# Side-chain preferences of a minibinder against phosphoenolpyruvate–glycerone phosphotransferase

The target is a bacterial phosphoenolpyruvate–glycerone phosphotransferase. Its site comprises helical surfaces and neighboring loops, which face the first two helices of a 94-residue minibinder. All structures and binding effects described here are computed, not measured.

Target sequence: MATNAPTRVKKLFNKVEDIVPESLAGLAAAHPDIVTIDAANNVVLRAGGPTPGKVGLISGGGSGHEPLHGGFVGFGMLDAAAAGNVFTSPVPDQMEAATRAVDGGAGVLHIVKNYTGDVLNFQMAAELVAGEIEVASVVTNDDVAVQDSLYTAGRRGVGVTVLVEKIAGAAAEAGKSLADVTATAVKVNGQGRSMGLALSSCIVPAAGTPTFELGDDEVEVGIGIHGEPGRRREKLASVDEMAEWLVSPIVSDLGLGRGDTVLAFVNGMGGTPLIELYVAFNSVARILGGQGIAIGRSLVGNYITSLEMAGFSVTLLKLDEELIRLWDAPVHTAALRWGA

Starting binder sequence: SRKEVYFRFSLAQTEGFVEYYEKYPGQIDENKEVVKQIVGVLLEIFRKIKKKELVKLLEEMNKKLEKTDDPEEKAKIFLKYFKKILKKLREEAQ

Predicted complex (target, then binder):
Amino acid sequence: MATNAPTRVKKLFNKVEDIVPESLAGLAAAHPDIVTIDAANNVVLRAGGPTPGKVGLISGGGSGHEPLHGGFVGFGMLDAAAAGNVFTSPVPDQMEAATRAVDGGAGVLHIVKNYTGDVLNFQMAAELVAGEIEVASVVTNDDVAVQDSLYTAGRRGVGVTVLVEKIAGAAAEAGKSLADVTATAVKVNGQGRSMGLALSSCIVPAAGTPTFELGDDEVEVGIGIHGEPGRRREKLASVDEMAEWLVSPIVSDLGLGRGDTVLAFVNGMGGTPLIELYVAFNSVARILGGQGIAIGRSLVGNYITSLEMAGFSVTLLKLDEELIRLWDAPVHTAALRWGA
Amino acid sequence: SRKEVYFRFSLAQTEGFVEYYEKYPGQIDENKEVVKQIVGVLLEIFRKIKKKELVKLLEEMNKKLEKTDDPEEKAKIFLKYFKKILKKLREEAQ
């Protein structure tokens, strides 16, 4: 006879309140040559401290999207990342601590995803260091599931954030000024667009239930990384059809056409098997090829996730020679590594 | 001081909320995620700078919001409490 079943969420944790600090401790234990942890502030820091004369790069957000952002701390990318509770923005004190820790005398760029809590908390953090550290910001807003309009909250920052962090990180590592690093970040954000869909929900450990309900034959098109409602629900379709749902609005919004070259980024949301991501990438590649759009670079994997959510997103970044050079520049983080 | 930065920021956010949503109360529901985030940020600030009366006003607001699903009634509740908070913030700013 079964006793009263415990109401334990089937996830890997000791205590809910310890998930974030234990995750960060594990990251540092696995990668002691790349990162250290400011445990008092839950900030992932590039090992070796601030680089004198280099623009410091920070980002941050709620946990649950790993490797975004802490997994991108290291040579050639972020200098620090502030980790909030799962799907909850870090507080301004954490972002202030990250800003101070990375300042090498050349200013600090804040890379901010367009969610109201993140925007407000980073703004307050910038005010806390005003007069001491020069701070610039870029607010990423690539999600075409939201119509870009002067009368709305604006588009969410999703997949392009990874690309901004990598490419602006390369510019900072090359010794560019705060103004030039910021201009590079703005360019990447302006030339990249994203669209995604969910095949299943995820469970936030503190909540213990799915963030939304989705039927076995339903797909949520335009889902947000926190489980925010999407553009619409569709019946499950072939990967060719689903890839078209994502690629078409991106191509339209960027005005891409024959002769353009892109970085094609297929992101798995956390719970999508890698074999399926390459199946999806093949569909994306065929769609782009049929329109005369070349794939100059690619990224495939789970890079901006929503816990165990199954699904995928597509990010397309219009490339030129400058963005290719910066993308190719050496990087050594827990999640991305080439040339270093 | 740090308390002054937090206080000025909270005053500006409360003023902006009242100014915009008094003119466009129907947009509170359309922007409900933004509104939720603003409330969360203000609660965090008021707890940090130990404004117990302001915390109680927001908590009281949240309780009243739980008792209705009507967007027009919710908008009235939001504006009523934000106006009370704004008044107190302005009085303390003098």
């Amino acid at each position: 006879m079964a006793t009263n079943a415990p109401t334990r969420v089937k996830k890997l944790f000791n205590k809910v309140e310890d998930i974030v600090p234990e995750s960060l401790a594990g990251l540092a234990a696995a990668h002691p040559d790349i990162v250290t942890i400011d445990a008092a502030n839950n900030v992932v820091l590039r090992a070796g401290g601030p680089t004198p004369g280099k623009v410091g790069l920070i980002s941050g957000g709620g946990s649950g999207h790993e490797p975004l952002h802490g997994g991108f701390v290291g040579f050639g990318m972020l200098d620090a990342a502030a980790a909030g509770n799962v799907f909850t923005s870090p507080v301004p004190d954490q972002m202030e601590a990250a800003t101070r820790a990375v300042d090498g005398g050349a200013g600090v760029l804040h890379i901010v995803k367009n969610y109201t809590g993140d925007v407000l908390n980073f703004q307050m953090a910038a005010e806390l260091v005003a007069g001491e550290i020069e701070v610039a910001s870029v607010v990423t807003n690539d999600d075409v599931a939201v119509q870009d309009s002067l009368y709305t909250a604006g588009r969410r920052g999703v997949g392009v954030t990874v690309l901004v962090e990598k490419i602006a990180g390369a510019a900072a590592e090359a010794g560019k000024s705060l103004a030039d690093v910021t201009a590079t970040a703005v360019k990447v954000n302006g030339q990249g667009r994203s669209m995604g869909l969910a095949l299943s929900s995820c469970i936030v450990p503190a909540a213990g239930t799915p963030t939304f309900e989705l039927g076995d034959d339903e797909v949520e098109v335009g889902i947000g990384i926190h489980g925010e409602p999407g553009r619409r629900r569709e019946k499950l379709a072939s990967v060719d059809e689903m890839a078209e749902w994502l690629v078409s609005p991106i191509v339209s919004d960027l005005g891409l056409g024959r002769g353009d070259t892109v970085l094609a980024f297929v992101n798995g949301m956390g719970g999508t098997p890698l074999i399926e991501l390459y199946v999806a990438f093949n569909s994306v590649a065929r769609i782009l090829g049929g329109q005369g759009i070349a794939i100059g670079r690619s990224l495939v994997g789970n890079y901006i996730t929503s816990l165990e959510m199954a699904g995928f997103s597509v990010t397309l970044l219009k490339l030129d020679e400058e963005l290719i050079r910066l993308w190719d520049a050496p990087v050594h983080t827990a999640a991305l590594r080439w040339g270093a | 001081s740090r308390k002054e930065v937090y206080f000025r920021f909270s005053l500006a956010q409360t003023e902006g909320f009242v100014e915009y949503y008094e003119k466009y109360p129907g947009q509170i529901d359309e922007n409900k995620e933004v509104v939720k985030q603003i409330v969360g940020v203000l609660l965090e600030i008021f707890r940090k700078i130990k404004k117990k009366e302001l915390v109680k006003l927001l908590e009281e607001m949240n309780k009243k919001l739980e008792k209705t699903d009507d967007p027009e009634e919710k908008a009235k509740i939001f504006l009523k409490y934000f106006k009370k908070i704004l008044k107190k913030l302005r009085e303390e700013a003098q």

The target's helices present nonpolar Pro92, Leu120, Met124 and Leu128, polar Thr116, and acidic Asp93, Glu96 and Glu127. Its loops add Val91 and Tyr151. Each mutant carries one edit and is compared with the baseline, the best design up to that point.

## Helix 1 and the target's helical face

The first mutant changes binder glutamine 13, which only grazes target Leu120, to isoleucine. The calculation strongly favors this edit, and it enters the baseline. Ile13 rests against Leu120, probably because a branched hydrocarbon suits leucine better than a polar amide does. Nearby, binder Tyr6 gains contact with target Pro92, while binder Phe9 trades target Leu120 for Glu127.

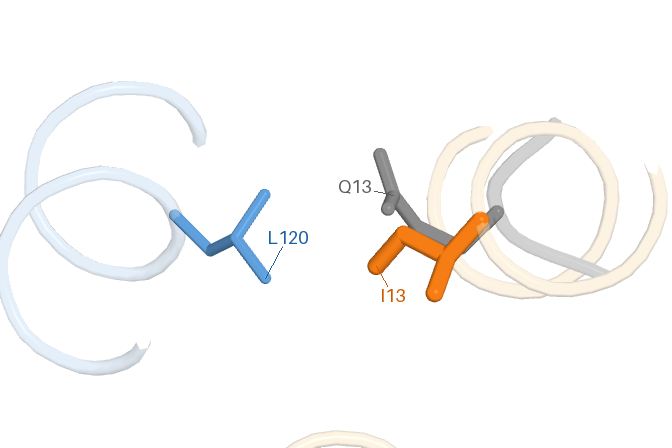
Binder glutamine 13 to isoleucine beside target Leu120, with the old side chain in gray, the new one in orange and the target in blue. Here and below, any dashes link polar atoms that lie close in one sampled model; the description keeps to bonds found in a majority of the models.

Binder Phe9 now lies across target Gln123, Met124 and Glu127. Changing phenylalanine 9 to leucine is strongly disfavored, so Phe9 stays. The mutant cannot be placed reliably on the target, leaving its contacts unknown. The broad ring may cover this surface in a way that the smaller leucine cannot.

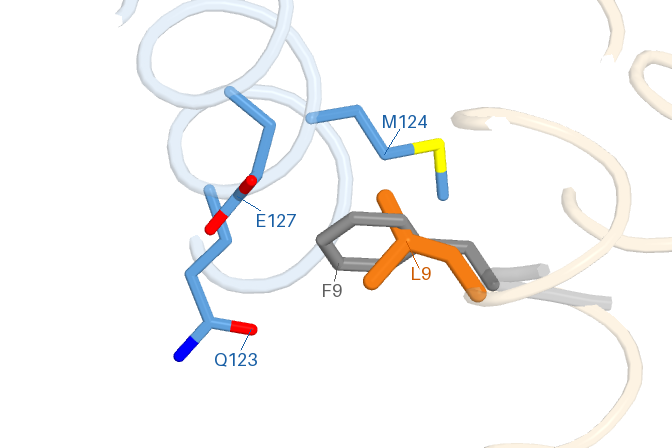
Binder phenylalanine 9 to leucine, with target Gln123, Met124 and Glu127.

## The surfaces around target Asp93 and Thr116

Glutamate 44 to tyrosine replaces a binder side chain that leans against target Val91. This mutant is favored by the calculation and becomes the baseline. Tyr44 keeps that contact, extends to target Pro92 and hydrogen-bonds to target Asp93. The gain plausibly comes from wider nonpolar contact and from placing a hydrogen-bond donor, instead of a negative charge, near the aspartate.

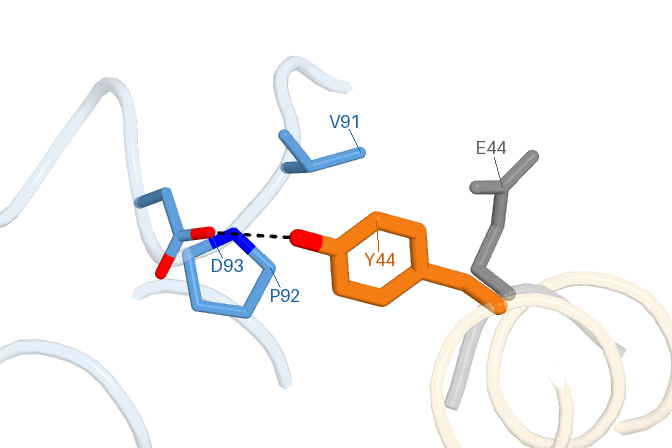
Binder glutamate 44 to tyrosine, with target Val91, Pro92 and Asp93.

Binder Gln37 sits against target Thr116 and hydrogen-bonds to the backbone of Thr116 and Gly117. The calculation is indifferent to changing glutamine 37 to glutamate, and the baseline stands. Glu37 makes the same contacts, suggesting that either side chain can offer an accepting oxygen at the required distance.

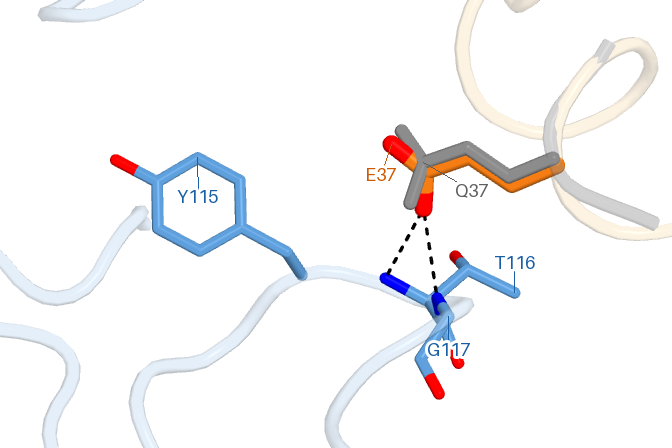
Binder glutamine 37 to glutamate, with target Tyr115, Thr116 and Gly117.

The next edit is tyrosine 6 to glycine, where the binder's ring contacts target Pro92 and Met124 and its hydroxyl bonds to Asp93. It is heavily disfavored and is not kept. Gly6 scarcely reaches Met124, and binder Phe9 shifts from target Glu127 to Leu120. Lost packing and hydrogen bonding are the likely cause, perhaps compounded by glycine's tendency to loosen a helix.

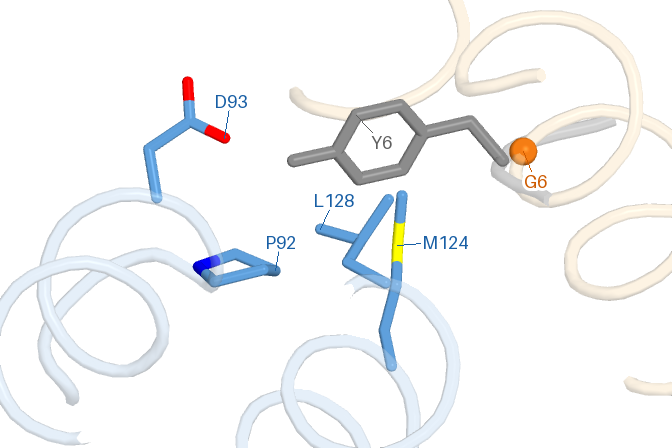
Binder tyrosine 6 to glycine, with target Pro92, Asp93, Met124 and Leu128.

Valine 34 to serine alters a binder residue in contact with target Thr116 and Ala153. The calculation favors the serine, which is carried forward. Ser34 exchanges those contacts for a hydrogen bond to Thr116, and binder Ile38 settles against the same threonine. A small hydroxyl-bearing residue appears to suit this polar partner and may let the helix approach more closely.

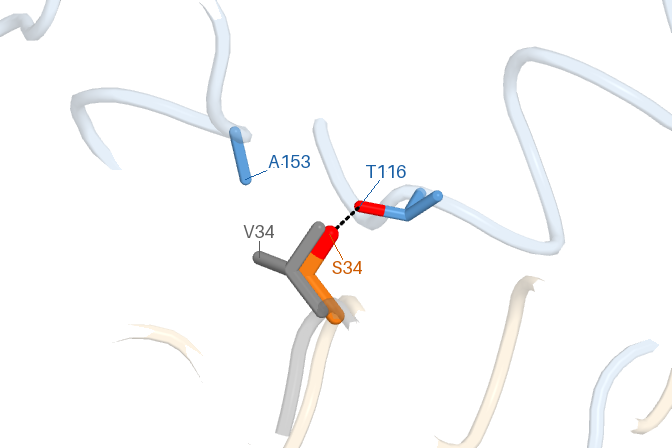
Binder valine 34 to serine, with target Thr116 and Ala153.

Next door, binder Glu33 brushes target Glu228. Glutamate 33 to asparagine is neither favored nor disfavored, so Glu33 remains. Asn33 makes only glancing contact with target Glu228 and Pro229. Any repulsion between the glutamates is probably too weak for its removal to matter.

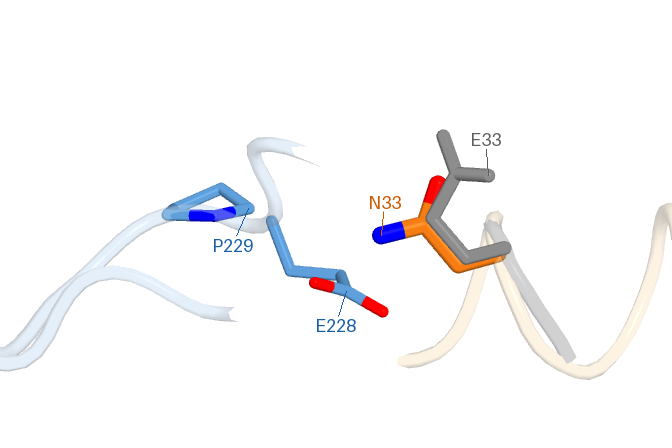
Binder glutamate 33 to asparagine, with target Glu228 and Pro229.

Tyrosine 6 to valine revisits the binder residue that engages target Pro92, Asp93 and Met124. This mutant is disfavored by the calculation, and the baseline keeps tyrosine. Val6 retains just a faint contact with Met124. The penalty is smaller than with glycine, but both results suggest that the position needs tyrosine's reach; they do not separate the roles of its ring and hydroxyl.

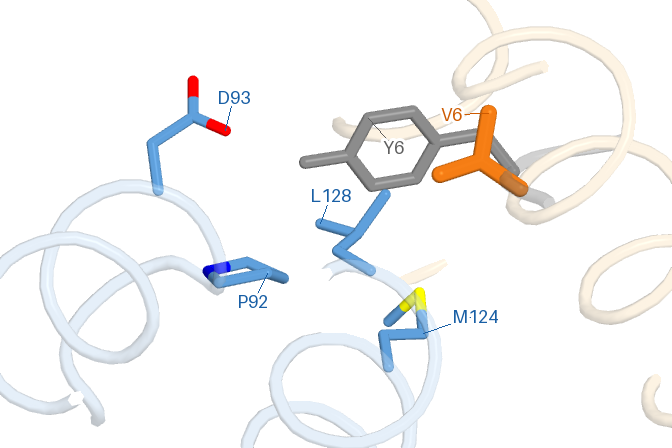
Binder tyrosine 6 to valine, with target Pro92, Asp93, Met124 and Leu128.

Binder Arg2 forms salt bridges with target Asp93 and Glu96 and lies along Leu128. Changing arginine 2 to lysine leaves the prediction essentially unchanged, and arginine is retained. Lys2 reproduces these interactions, while binder Tyr6 gains contact with target Leu128. A positive charge on a long, flexible chain seems sufficient here.

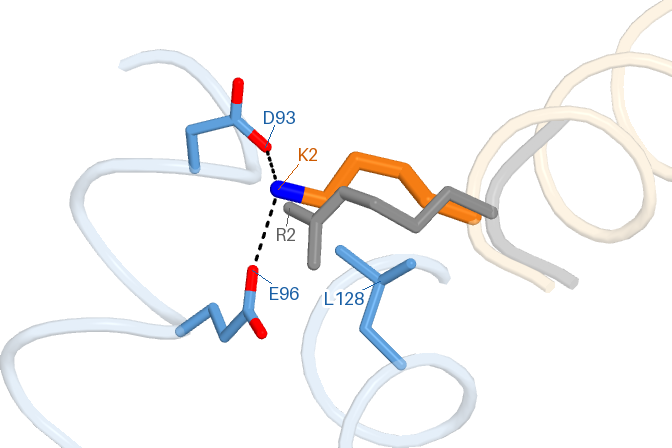
Binder arginine 2 to lysine, with target Asp93, Glu96 and Leu128.

Tyrosine 44 to glutamate returns the starting residue to a binder position that now contacts target Val91, Pro92 and Asp93. The calculation disfavors the reversal, so Tyr44 stays. Glu44 touches only Val91, losing the proline contact and the hydrogen bond. The predicted preference for tyrosine thus holds with binder Ser34 in place, presumably for the same reasons as before.

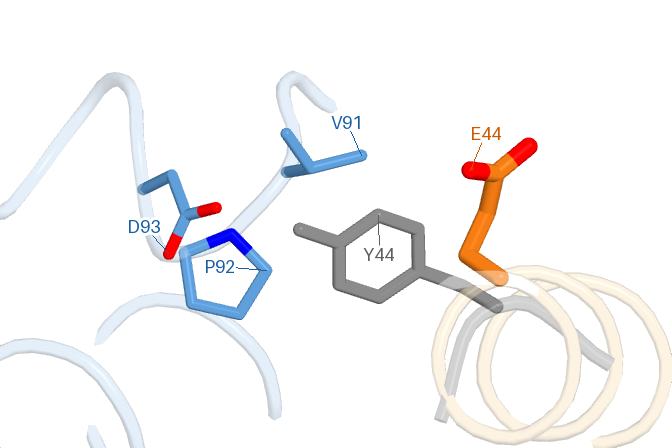
Binder tyrosine 44 to glutamate, with target Val91, Pro92 and Asp93.

## Near the turn between the binder helices

Lysine 23 to valine edits a binder position with no persistent target contact. The outcome is neutral, and the edit is not adopted. Val23 also stays clear of the target. Binder Gln27 gains contact with target Tyr151, without evident benefit.

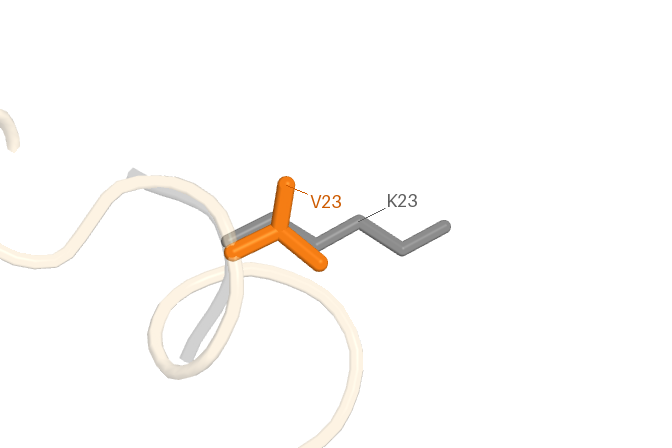
Binder lysine 23 to valine, with no target residue close enough to be drawn.

Binder Asp29 likewise lacks a stable partner on the target. With aspartate 29 to glutamate, the calculation shows no preference and the baseline is unchanged. Glu29 finds no partner either, as might be expected when the same charge is extended slightly, away from the interface.

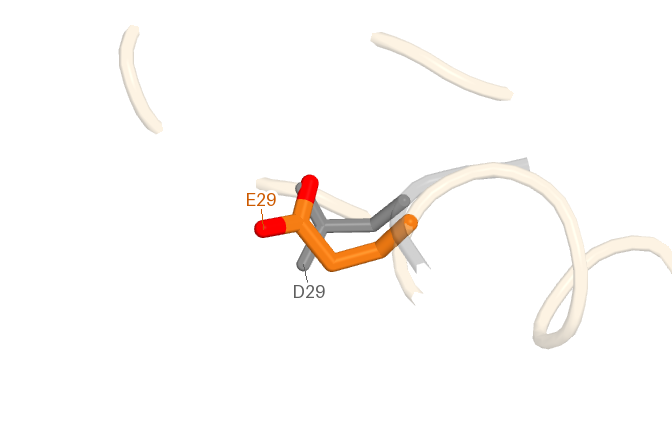
Binder aspartate 29 to glutamate, with no target residue near enough to show.

## Around target Leu120 and Tyr151

Valine 41 to glutamate changes a binder residue seated against target Leu120. The mutant is strongly disfavored by the calculation and is set aside. Glu41 still meets Leu120 and adds a hydrogen bond to target Asn121, while binder Tyr24 reaches target Tyr151. However, binder Ile38 loses target Thr116, and binder Tyr44 loses its bond to target Asp93. Burying a charge beside leucine and disturbing the neighbors probably costs more than the new contacts return.

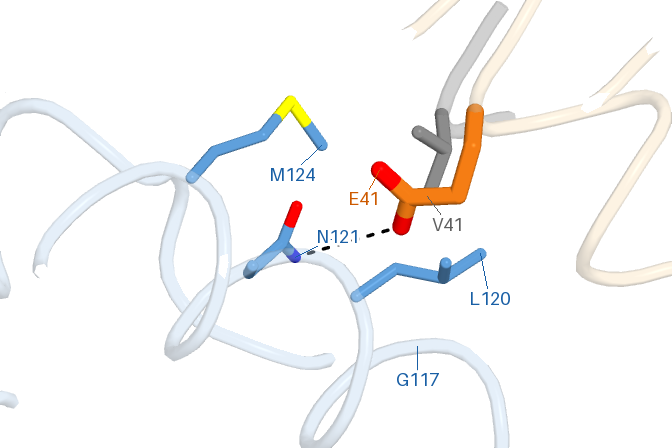
Binder valine 41 to glutamate, with target Gly117, Leu120, Asn121 and Met124.

Binder Tyr20 rests against target Tyr151. Tyrosine 20 to glutamate comes out about level with the baseline, which is kept. Glu20 only skims target Leu150 and Tyr151, but binder Asn31 gains a hydrogen bond to the Tyr151 backbone. That bond may offset the lost ring contact, or the ring may contribute little.

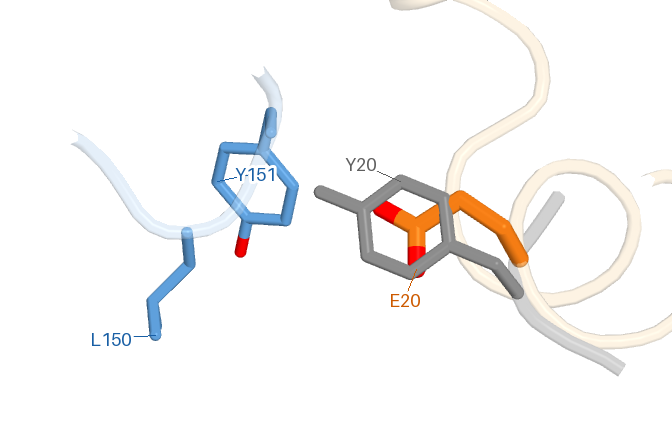
Binder tyrosine 20 to glutamate, with target Leu150 and Tyr151.

Phenylalanine 17 to tyrosine adds a hydroxyl to a binder residue whose backbone hydrogen-bonds to target Tyr151. The calculation disfavors it, and Phe17 remains. Tyr17 loses that bond and lightly touches target Thr116, while binder Ile38 gains contact with target Leu120. Accommodating the hydroxyl may shift the local fit, although the contacts do not establish how.

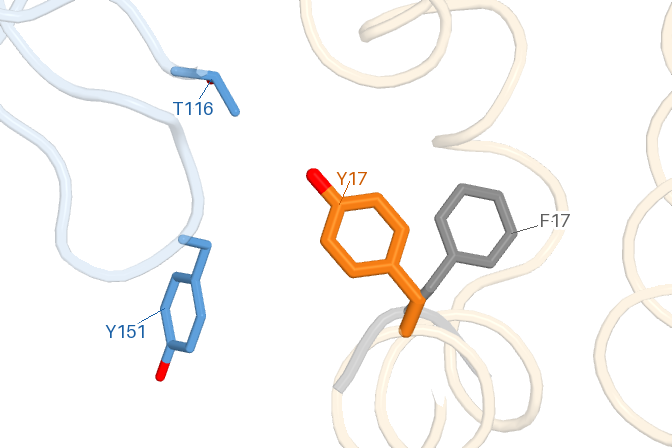
Binder phenylalanine 17 to tyrosine, with target Thr116 and Tyr151.

## The complete interface

The best design combines glutamine 13 to isoleucine, glutamate 44 to tyrosine and valine 34 to serine. It is strongly favored over the starting binder, and its interface is predicted with confidence.

Final binder sequence: SRKEVYFRFSLAITEGFVEYYEKYPGQIDENKESVKQIVGVLLYIFRKIKKKELVKLLEEMNKKLEKTDDPEEKAKIFLKYFKKILKKLREEAQ

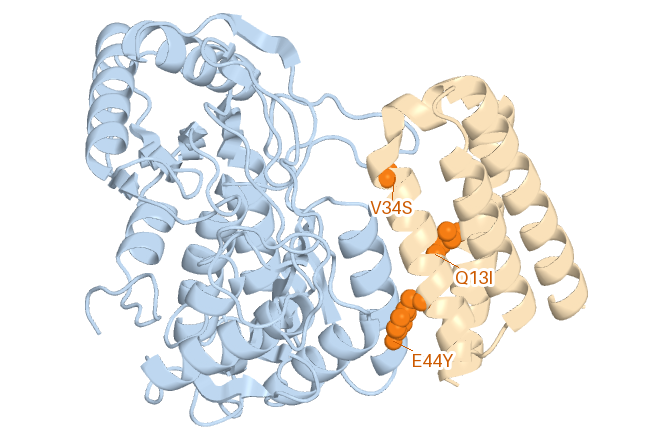
The whole final complex, with the target in pale blue, the binder in pale orange and the side chains that differ from the start as orange spheres.

Against the target's helical face around Leu120 and Met124, the predictions favor nonpolar binder side chains: an aromatic ring at position 9 and branched hydrocarbons at 13 and 41. Near target Pro92 and Asp93, they favor tyrosines at binder positions 6 and 44, each combining packing with a hydrogen bond. Arginine and lysine serve about equally at binder position 2, opposite target Asp93 and Glu96. Beside target Thr116, a small polar serine is preferred to valine at binder position 34, and either glutamine or glutamate at 37 can bond to the target backbone.

The predictions argue against shrinking binder Tyr6 or Phe9, placing glutamate at 41 or 44, or adding a hydroxyl to Phe17. Binder positions 20, 23, 29 and 33 tolerate the edits tried. Overall, the calculation favors new hydrogen bonds where they fit alongside the nonpolar packing that carries the interface.